The starting design is a 63-residue minibinder with three helices, and its target is a capsular biosynthesis protein from Campylobacter. All structures and outcomes here are computed predictions, untested by experiment.

Target sequence: MTINQKTAIRINQDFKEKYNQLWRKNCLLRENEKRLEKLKPLEEIFIKVCNTVHNLSWFFYNDLKKQDAYYSYCLKIAFKVYSDGFKSEYQLKKMIKQEIKKDIEIRKQSI

Starting design: EERLFRILEREFRKAFRRISRETGITAEDFRAAARGDPRLRERVRRLFLRAALVSFRAYVALQ

The two are predicted to dock like this:
Amino acid sequence: MTINQKTAIRINQDFKEKYNQLWRKNCLLRENEKRLEKLKPLEEIFIKVCNTVHNLSWFFYNDLKKQDAYYSYCLKIAFKVYSDGFKSEYQLKKMIKQEIKKDIEIRKQSI
Amino acid sequence: EERLFRILEREFRKAFRRISRETGITAEDFRAAARGDPRLRERVRRLFLRAALVSFRAYVALQ
Repeated sequence: MTINQKTAIRINQDFKEKYNQLWRKNCLLRENEKRLEKLKPLEEIFIKVCNTVHNLSWFFYNDLKKQDAYYSYCLKIAFKVYSDGFKSEYQLKKMIKQEIKKDIEIRKQSI
Repeated sequence: EERLFRILEREFRKAFRRISRETGITAEDFRAAARGDPRLRERVRRLFLRAALVSFRAYVALQ
């Protein structure tokens, strides 16, 4: 085997190795893109629920002592309604209003 | 499910405090928003939604 033949074999092995590394990296990036695309609709739904809870609960919390407690409460309602699921804007608002009403009754009994 | 909400709430509180510091929204701003100031109401709504998004992403990452 000549020096030129040994050099050509080495160059070809280097390109093949670099190509395999780039291929693996590209596969990981594509898999991450697919995962993010699947998650984006779920994020949008959760944020929609959170926004609706915030808008509907605004007049309920006139006497809140801690902002963290108020927003943790909003998050709790949002998580429950999101987990239960809904099929329409009307159903979403109805479910949230029912959760708010339940909490108001509990607070009246505790105070 | 209760355990999963505790993770979500923990990450939410961290994000809420961090974003409040970065944006300069104070306890007085929250009280003014509660009294009906529309500019401050919008600011605190955005803060809540940003913190909720951060907490949701942290929650999903633990699945």

The binder lies against a largely helical surface. On its first helix, F5, L8, F12 and F16 cover a patch formed by the target's F46, Y71, L75, K76 and F79. On its second, F30 meets the target's Q67 and Y71. Its third runs from the target's W58, past H54 and C50, to L39. Polar links include a hydrogen bond from binder R45 to target N51 and a salt bridge from binder R57 to target E43.

## Round 1: position 48

How does F48->M affect the bound state? It is predicted to be greatly destabilised. On the binder's third helix, F48 sits among the target's C50, H54, Y71 and C74, whereas the methionine variant cannot be placed reliably. Methionine is also hydrophobic, but its flexible chain probably cannot replace a flat ring among these side chains.

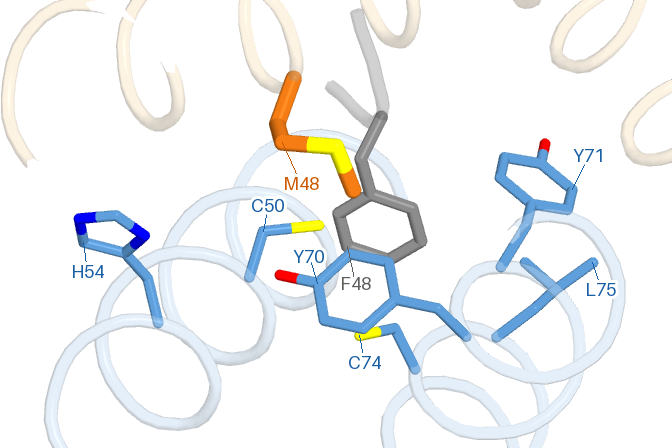
F48->M near target C50, H54, Y71 and C74, with the old side chain gray, the new one orange and target residues blue. Dashes in these pictures mark polar contacts in a single prediction; the description keeps to bonds found in a majority of the models.

## Round 2: position 56

Suppose F56->R were present: would the binder be poorer? Yes, much poorer, by prediction. Farther along the third helix, F56 rests against the target's L42, E43, F46 and Y82. With arginine, no dependable complex emerges. Although E43 offers an opposite charge, the mostly nonpolar surroundings likely suit arginine badly.

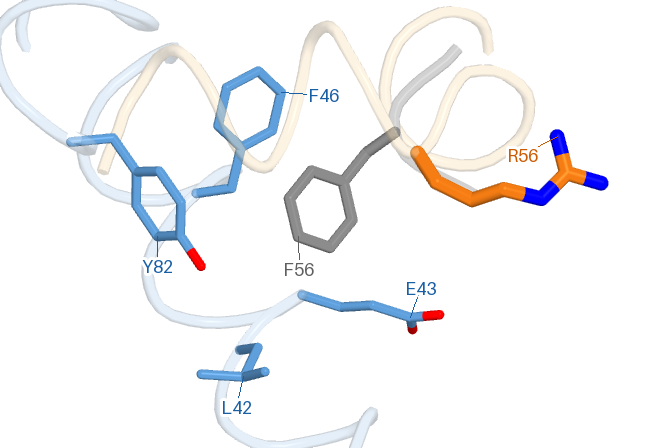
F56->R, laid onto the earlier pose, with target L42, E43, F46 and Y82.

## Round 3: positions 33 and 56

Are A33->Y and F56->I together a gain, a loss or a wash? A large predicted loss. The binder's A33, on the second helix, lies against target W58, where tyrosine may be too bulky, while isoleucine removes the ring beside target F46 and Y82. The variant's placement is uncertain, and either substitution could be responsible.

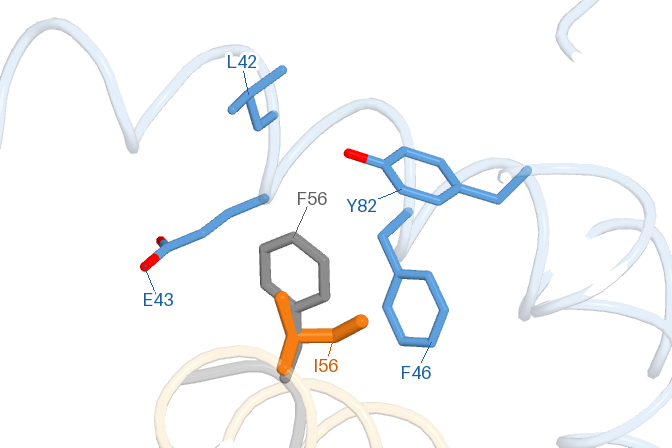
F56->I, laid onto the earlier pose, beside target L42, E43, F46 and Y82.

## Round 4: position 56

Is F56->L a gain, a loss or neutral for binding? A heavy loss is predicted. Leucine keeps the position hydrophobic, yet the fit against the target's L42, F46 and Y82 gives way to an uncertain complex. This suggests that the site needs the size or flat shape of phenylalanine as well as its greasiness.

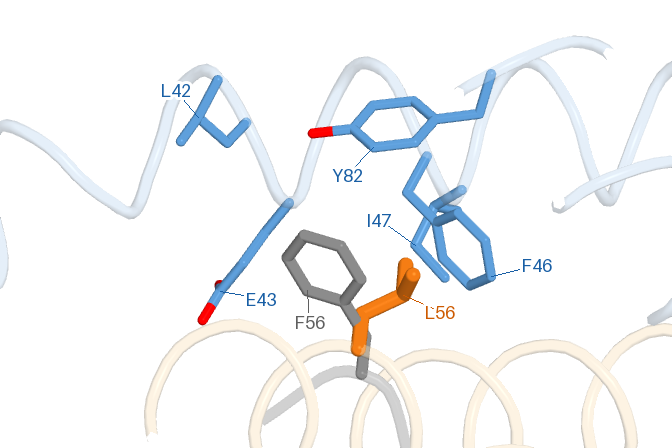
F56->L, laid onto the earlier pose, with target L42, E43, F46, I47 and Y82.

## Round 5: positions 9, 52 and 56

What do E9->R, A52->V and F56->I do to affinity? They lower it sharply in the prediction. The binder's E9, on the first helix, hydrogen-bonds to target S72, and its A52, on the third, grazes target F46, I47, C50 and L75. The variant has no trustworthy placement. Losing the F56 ring could be enough, but the three effects cannot be separated.

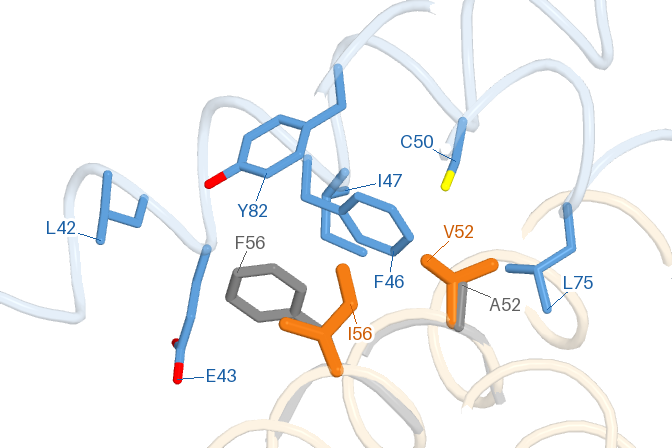
F56->I and A52->V, laid onto the earlier pose, near target F46, I47, C50 and Y82.

## Round 6: positions 31, 42 and 63

How would you characterise the bound state with R31->A, E42->R and Q63->A? Its predicted stability is essentially unaltered. None of these binder residues has a lasting contact with the target beforehand, and afterwards A31 only brushes target Y61. They seem too peripheral to matter, and the starting design remains the best so far.

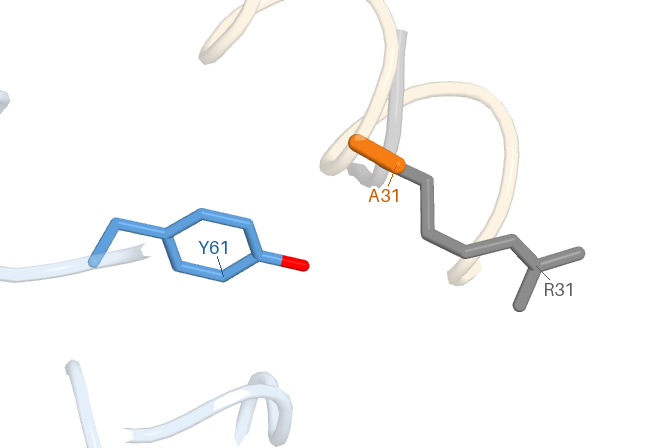
R31->A near target Y61.

## Round 7: position 56

Would F56->T make this a poorer binder? Yes, it is expected to be far poorer. Threonine is short and polar, and probably leaves unfilled the space that the ring occupies beside the target's L42, F46 and Y82. The modelled complex is again unreliable.

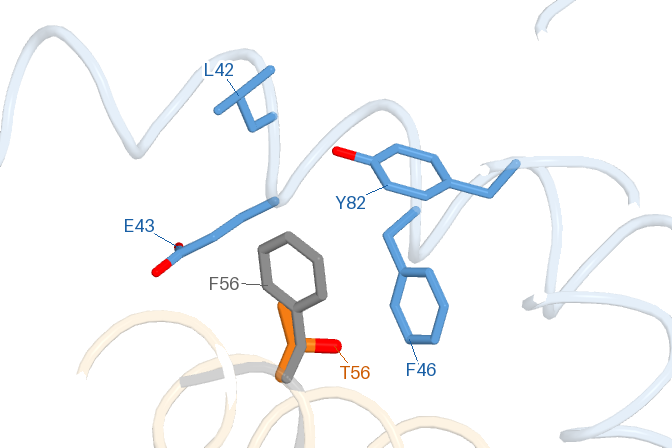
F56->T, laid onto the earlier pose, with target L42, E43, F46 and Y82.

## Round 8: position 49

A quick check on L49->R: gain, loss or wash? A large computed loss. On the binder's third helix, L49 lies against the target's C50 and N51. Arginine meets target I47 instead, and the hydrogen bond from binder R45 to target N51 disappears. The long, charged chain appears to spoil both the local packing and its neighbour's polar link.

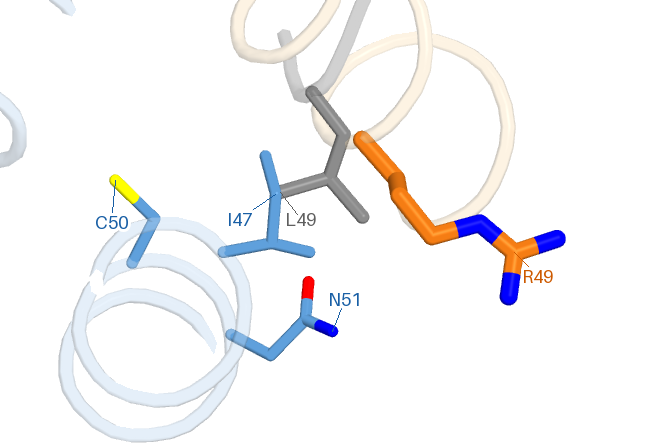
L49->R with target I47, C50 and N51.

## Round 9: position 52

Does A52->L count as gain, loss or neutral? A severe predicted loss. The binder's alanine only skims the target's F46, I47, C50 and L75, and the leucine variant finds no convincing placement. Light contact need not mean spare room: a larger side chain probably holds the helices apart.

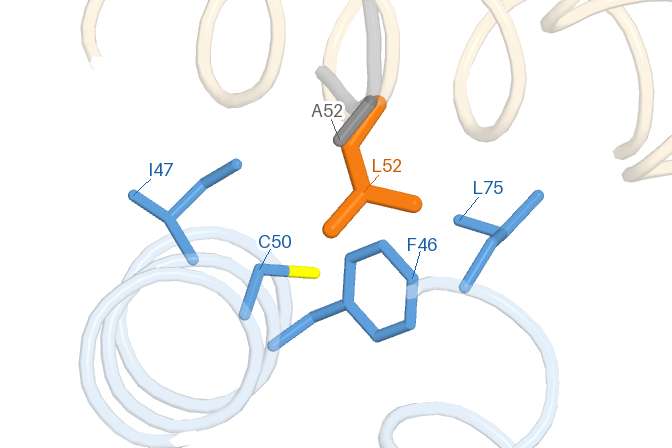
A52->L, laid onto the earlier pose, among target F46, I47, C50 and L75.

## Round 10: positions 30 and 34

What do F30->W and A34->V do to affinity? They raise the predicted affinity. Both sit on the binder's second helix. Tryptophan keeps phenylalanine's contacts with target Q67 and Y71 and also reaches W58, L64 and Y70. Where alanine merely grazes target W58 and N62, valine settles against W58 and L64.

The extra nonpolar bulk seems to fill available space, though neither substitution is tested alone. Both carry forward into the new best design so far.

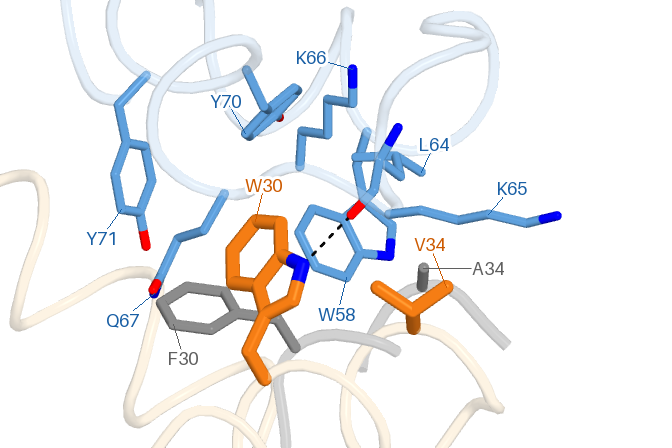
F30->W and A34->V with target W58, L64, Q67, Y70 and Y71.

## Round 11: position 41

What impact does R41->Y have on the bound state? It is predicted to stabilise it. On the binder's third helix, R41 lies against target W58 and F59. Tyrosine keeps W58, rests on H54 and hydrogen-bonds to the target's H54 and N55, although binder V44 loses its contact with W58.

A ring bearing a hydroxyl plausibly suits this mix of aromatic and polar neighbours. Y41 joins the best design so far.

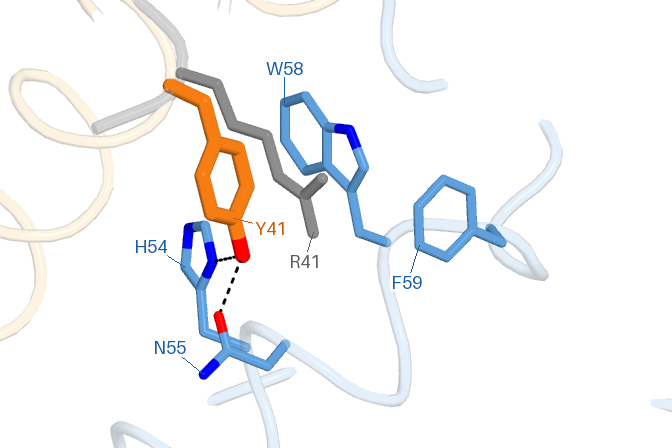
R41->Y with target H54, N55, W58 and F59.

## Round 12: positions 12, 48 and 49

Suppose F12->W, F48->L and L49->T were present: would binding suffer? Yes, greatly, according to the prediction. Together they enlarge the binder's ring against target Y71 and L75, remove its ring beside H54 and C74, and put a small polar residue by C50 and N51. No reliable complex results. The loss fits the earlier sensitivity of positions 48 and 49, but cannot be pinned on any one change.

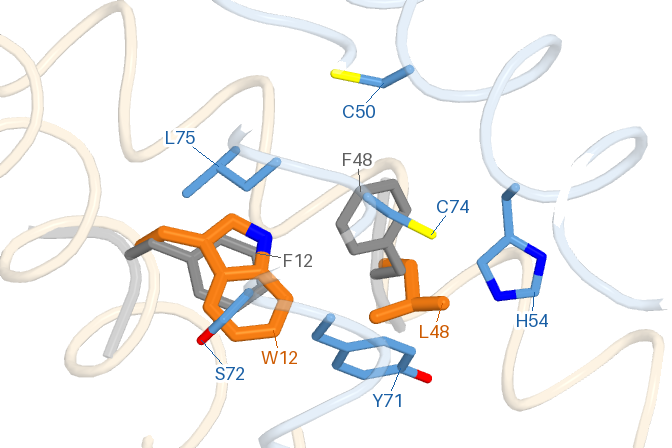
F48->L and F12->W, laid onto the earlier pose, near target H54, Y71, C74 and L75.

## Round 13: position 55

Is S55->A a gain, a loss or a wash? A predicted wash. Neither residue at this spot on the binder's third helix keeps contact with the target. Alanine generally favours helices, but no benefit shows here, and serine stays.

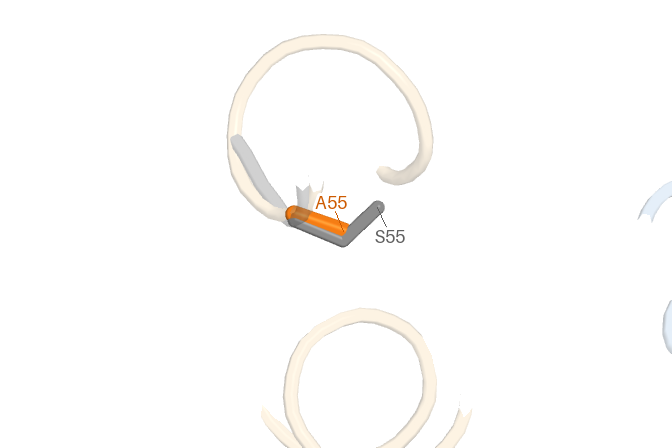
S55->A, with no target residue close enough to draw.

## Round 14: position 62

How would you label L62->R for binding: gain, loss or neutral? Neutral, as modelled. Near the end of the binder's third helix, neither leucine nor arginine engages the target consistently, which probably explains why a charge is tolerated. The substitution is not kept.

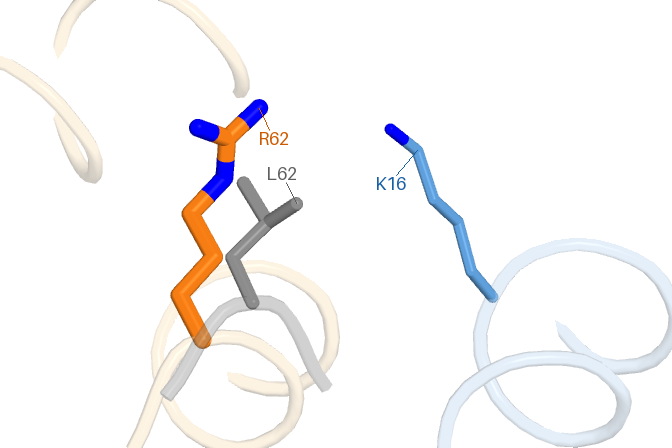
L62->R near target K16, with the old binder laid onto the new pose.

## Round 15: positions 5, 8 and 9

What happens to affinity with F5->W, L8->M and E9->Y? Predicted affinity holds steady. On the binder's first helix, W5 keeps target L75 and K76 but trades F79 for S72, while M8 keeps F79 and gives up F46 and L75. Y9 swaps the hydrogen bond to target S72 for bonds to the side chain and backbone of D68, and binder Y59 gains contact with target F79. Gains and losses may cancel, and none of these substitutions is kept.

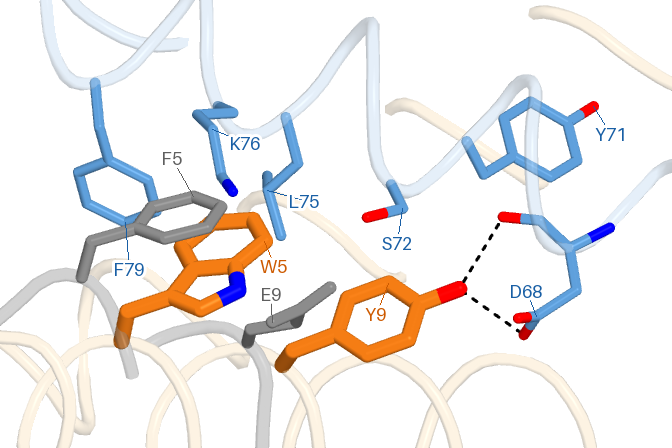
F5->W and E9->Y with target D68, S72, L75, K76 and F79.

## Round 16: positions 7 and 19

How does the bound state respond to I7->L and I19->L? It is predicted to be about as stable as before. These conservative swaps on the binder's first helix make no persistent target contact before or after, and the best design so far stands.

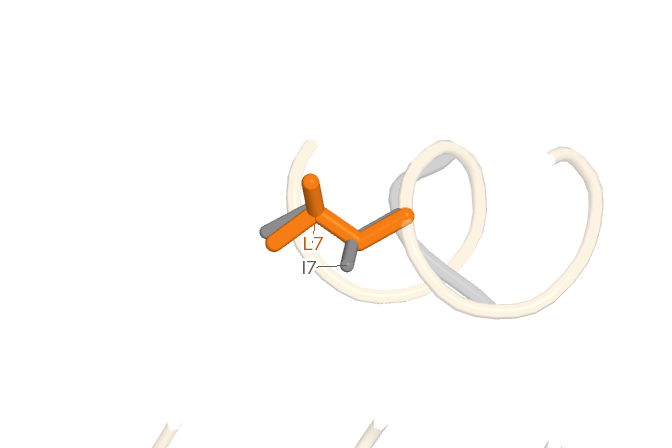
I7->L, with no target residue near enough to show.

## Round 17: positions 1, 16 and 54

Would E1->S, F16->V and V54->A make the binder poorer? No, it is predicted to be better. The binder's first residue only brushes target F79 either way, and its position 54 stays clear of the target. On the first helix, V16 keeps target Y71 but loses phenylalanine's contact with Q67, while binder F48 gains target L75.

The smaller residue might let the helices settle differently, but the contacts do not clearly explain the gain or single out a cause. All three substitutions are kept.

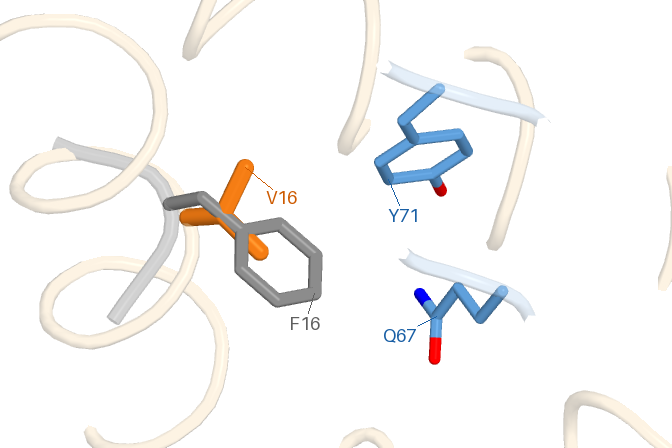
F16->V with target Q67 and Y71.

## What this target wants

The best design overall carries E1->S, F16->V, F30->W, A34->V, R41->Y and V54->A. It is predicted to bind far better than the start, with a confidently modelled interface.

Final design: SERLFRILEREFRKAVRRISRETGITAEDWRAAVRGDPRLYERVRRLFLRAALASFRAYVALQ

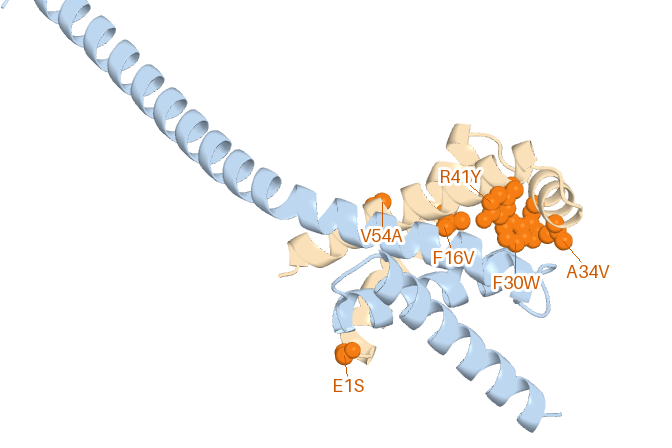
The final complex, with the target pale blue, the binder pale orange and side chains that differ from the start as orange spheres.

The predictions favour phenylalanine at binder position 48, beside target H54 and Y71, and at 56, beside target F46 and Y82. Between them, they favour leucine at 49 and a small alanine at 52. Around target W58, they favour the binder's W30 and V34 as a pair, and a tyrosine at 41 that both packs and hydrogen-bonds.

The binder's first helix supplies nonpolar cover for target Y71, L75 and F79, with some latitude at positions 5, 8 and 16. The final model also retains the links from binder R45 to target N51 and from binder R57 to target E43, though neither binder residue is varied.

The predictions argue against giving up the rings at binder positions 48 and 56, even for other hydrophobic residues, and against arginine at 49 or added bulk at 52. Changes confined to positions away from the interface show little effect.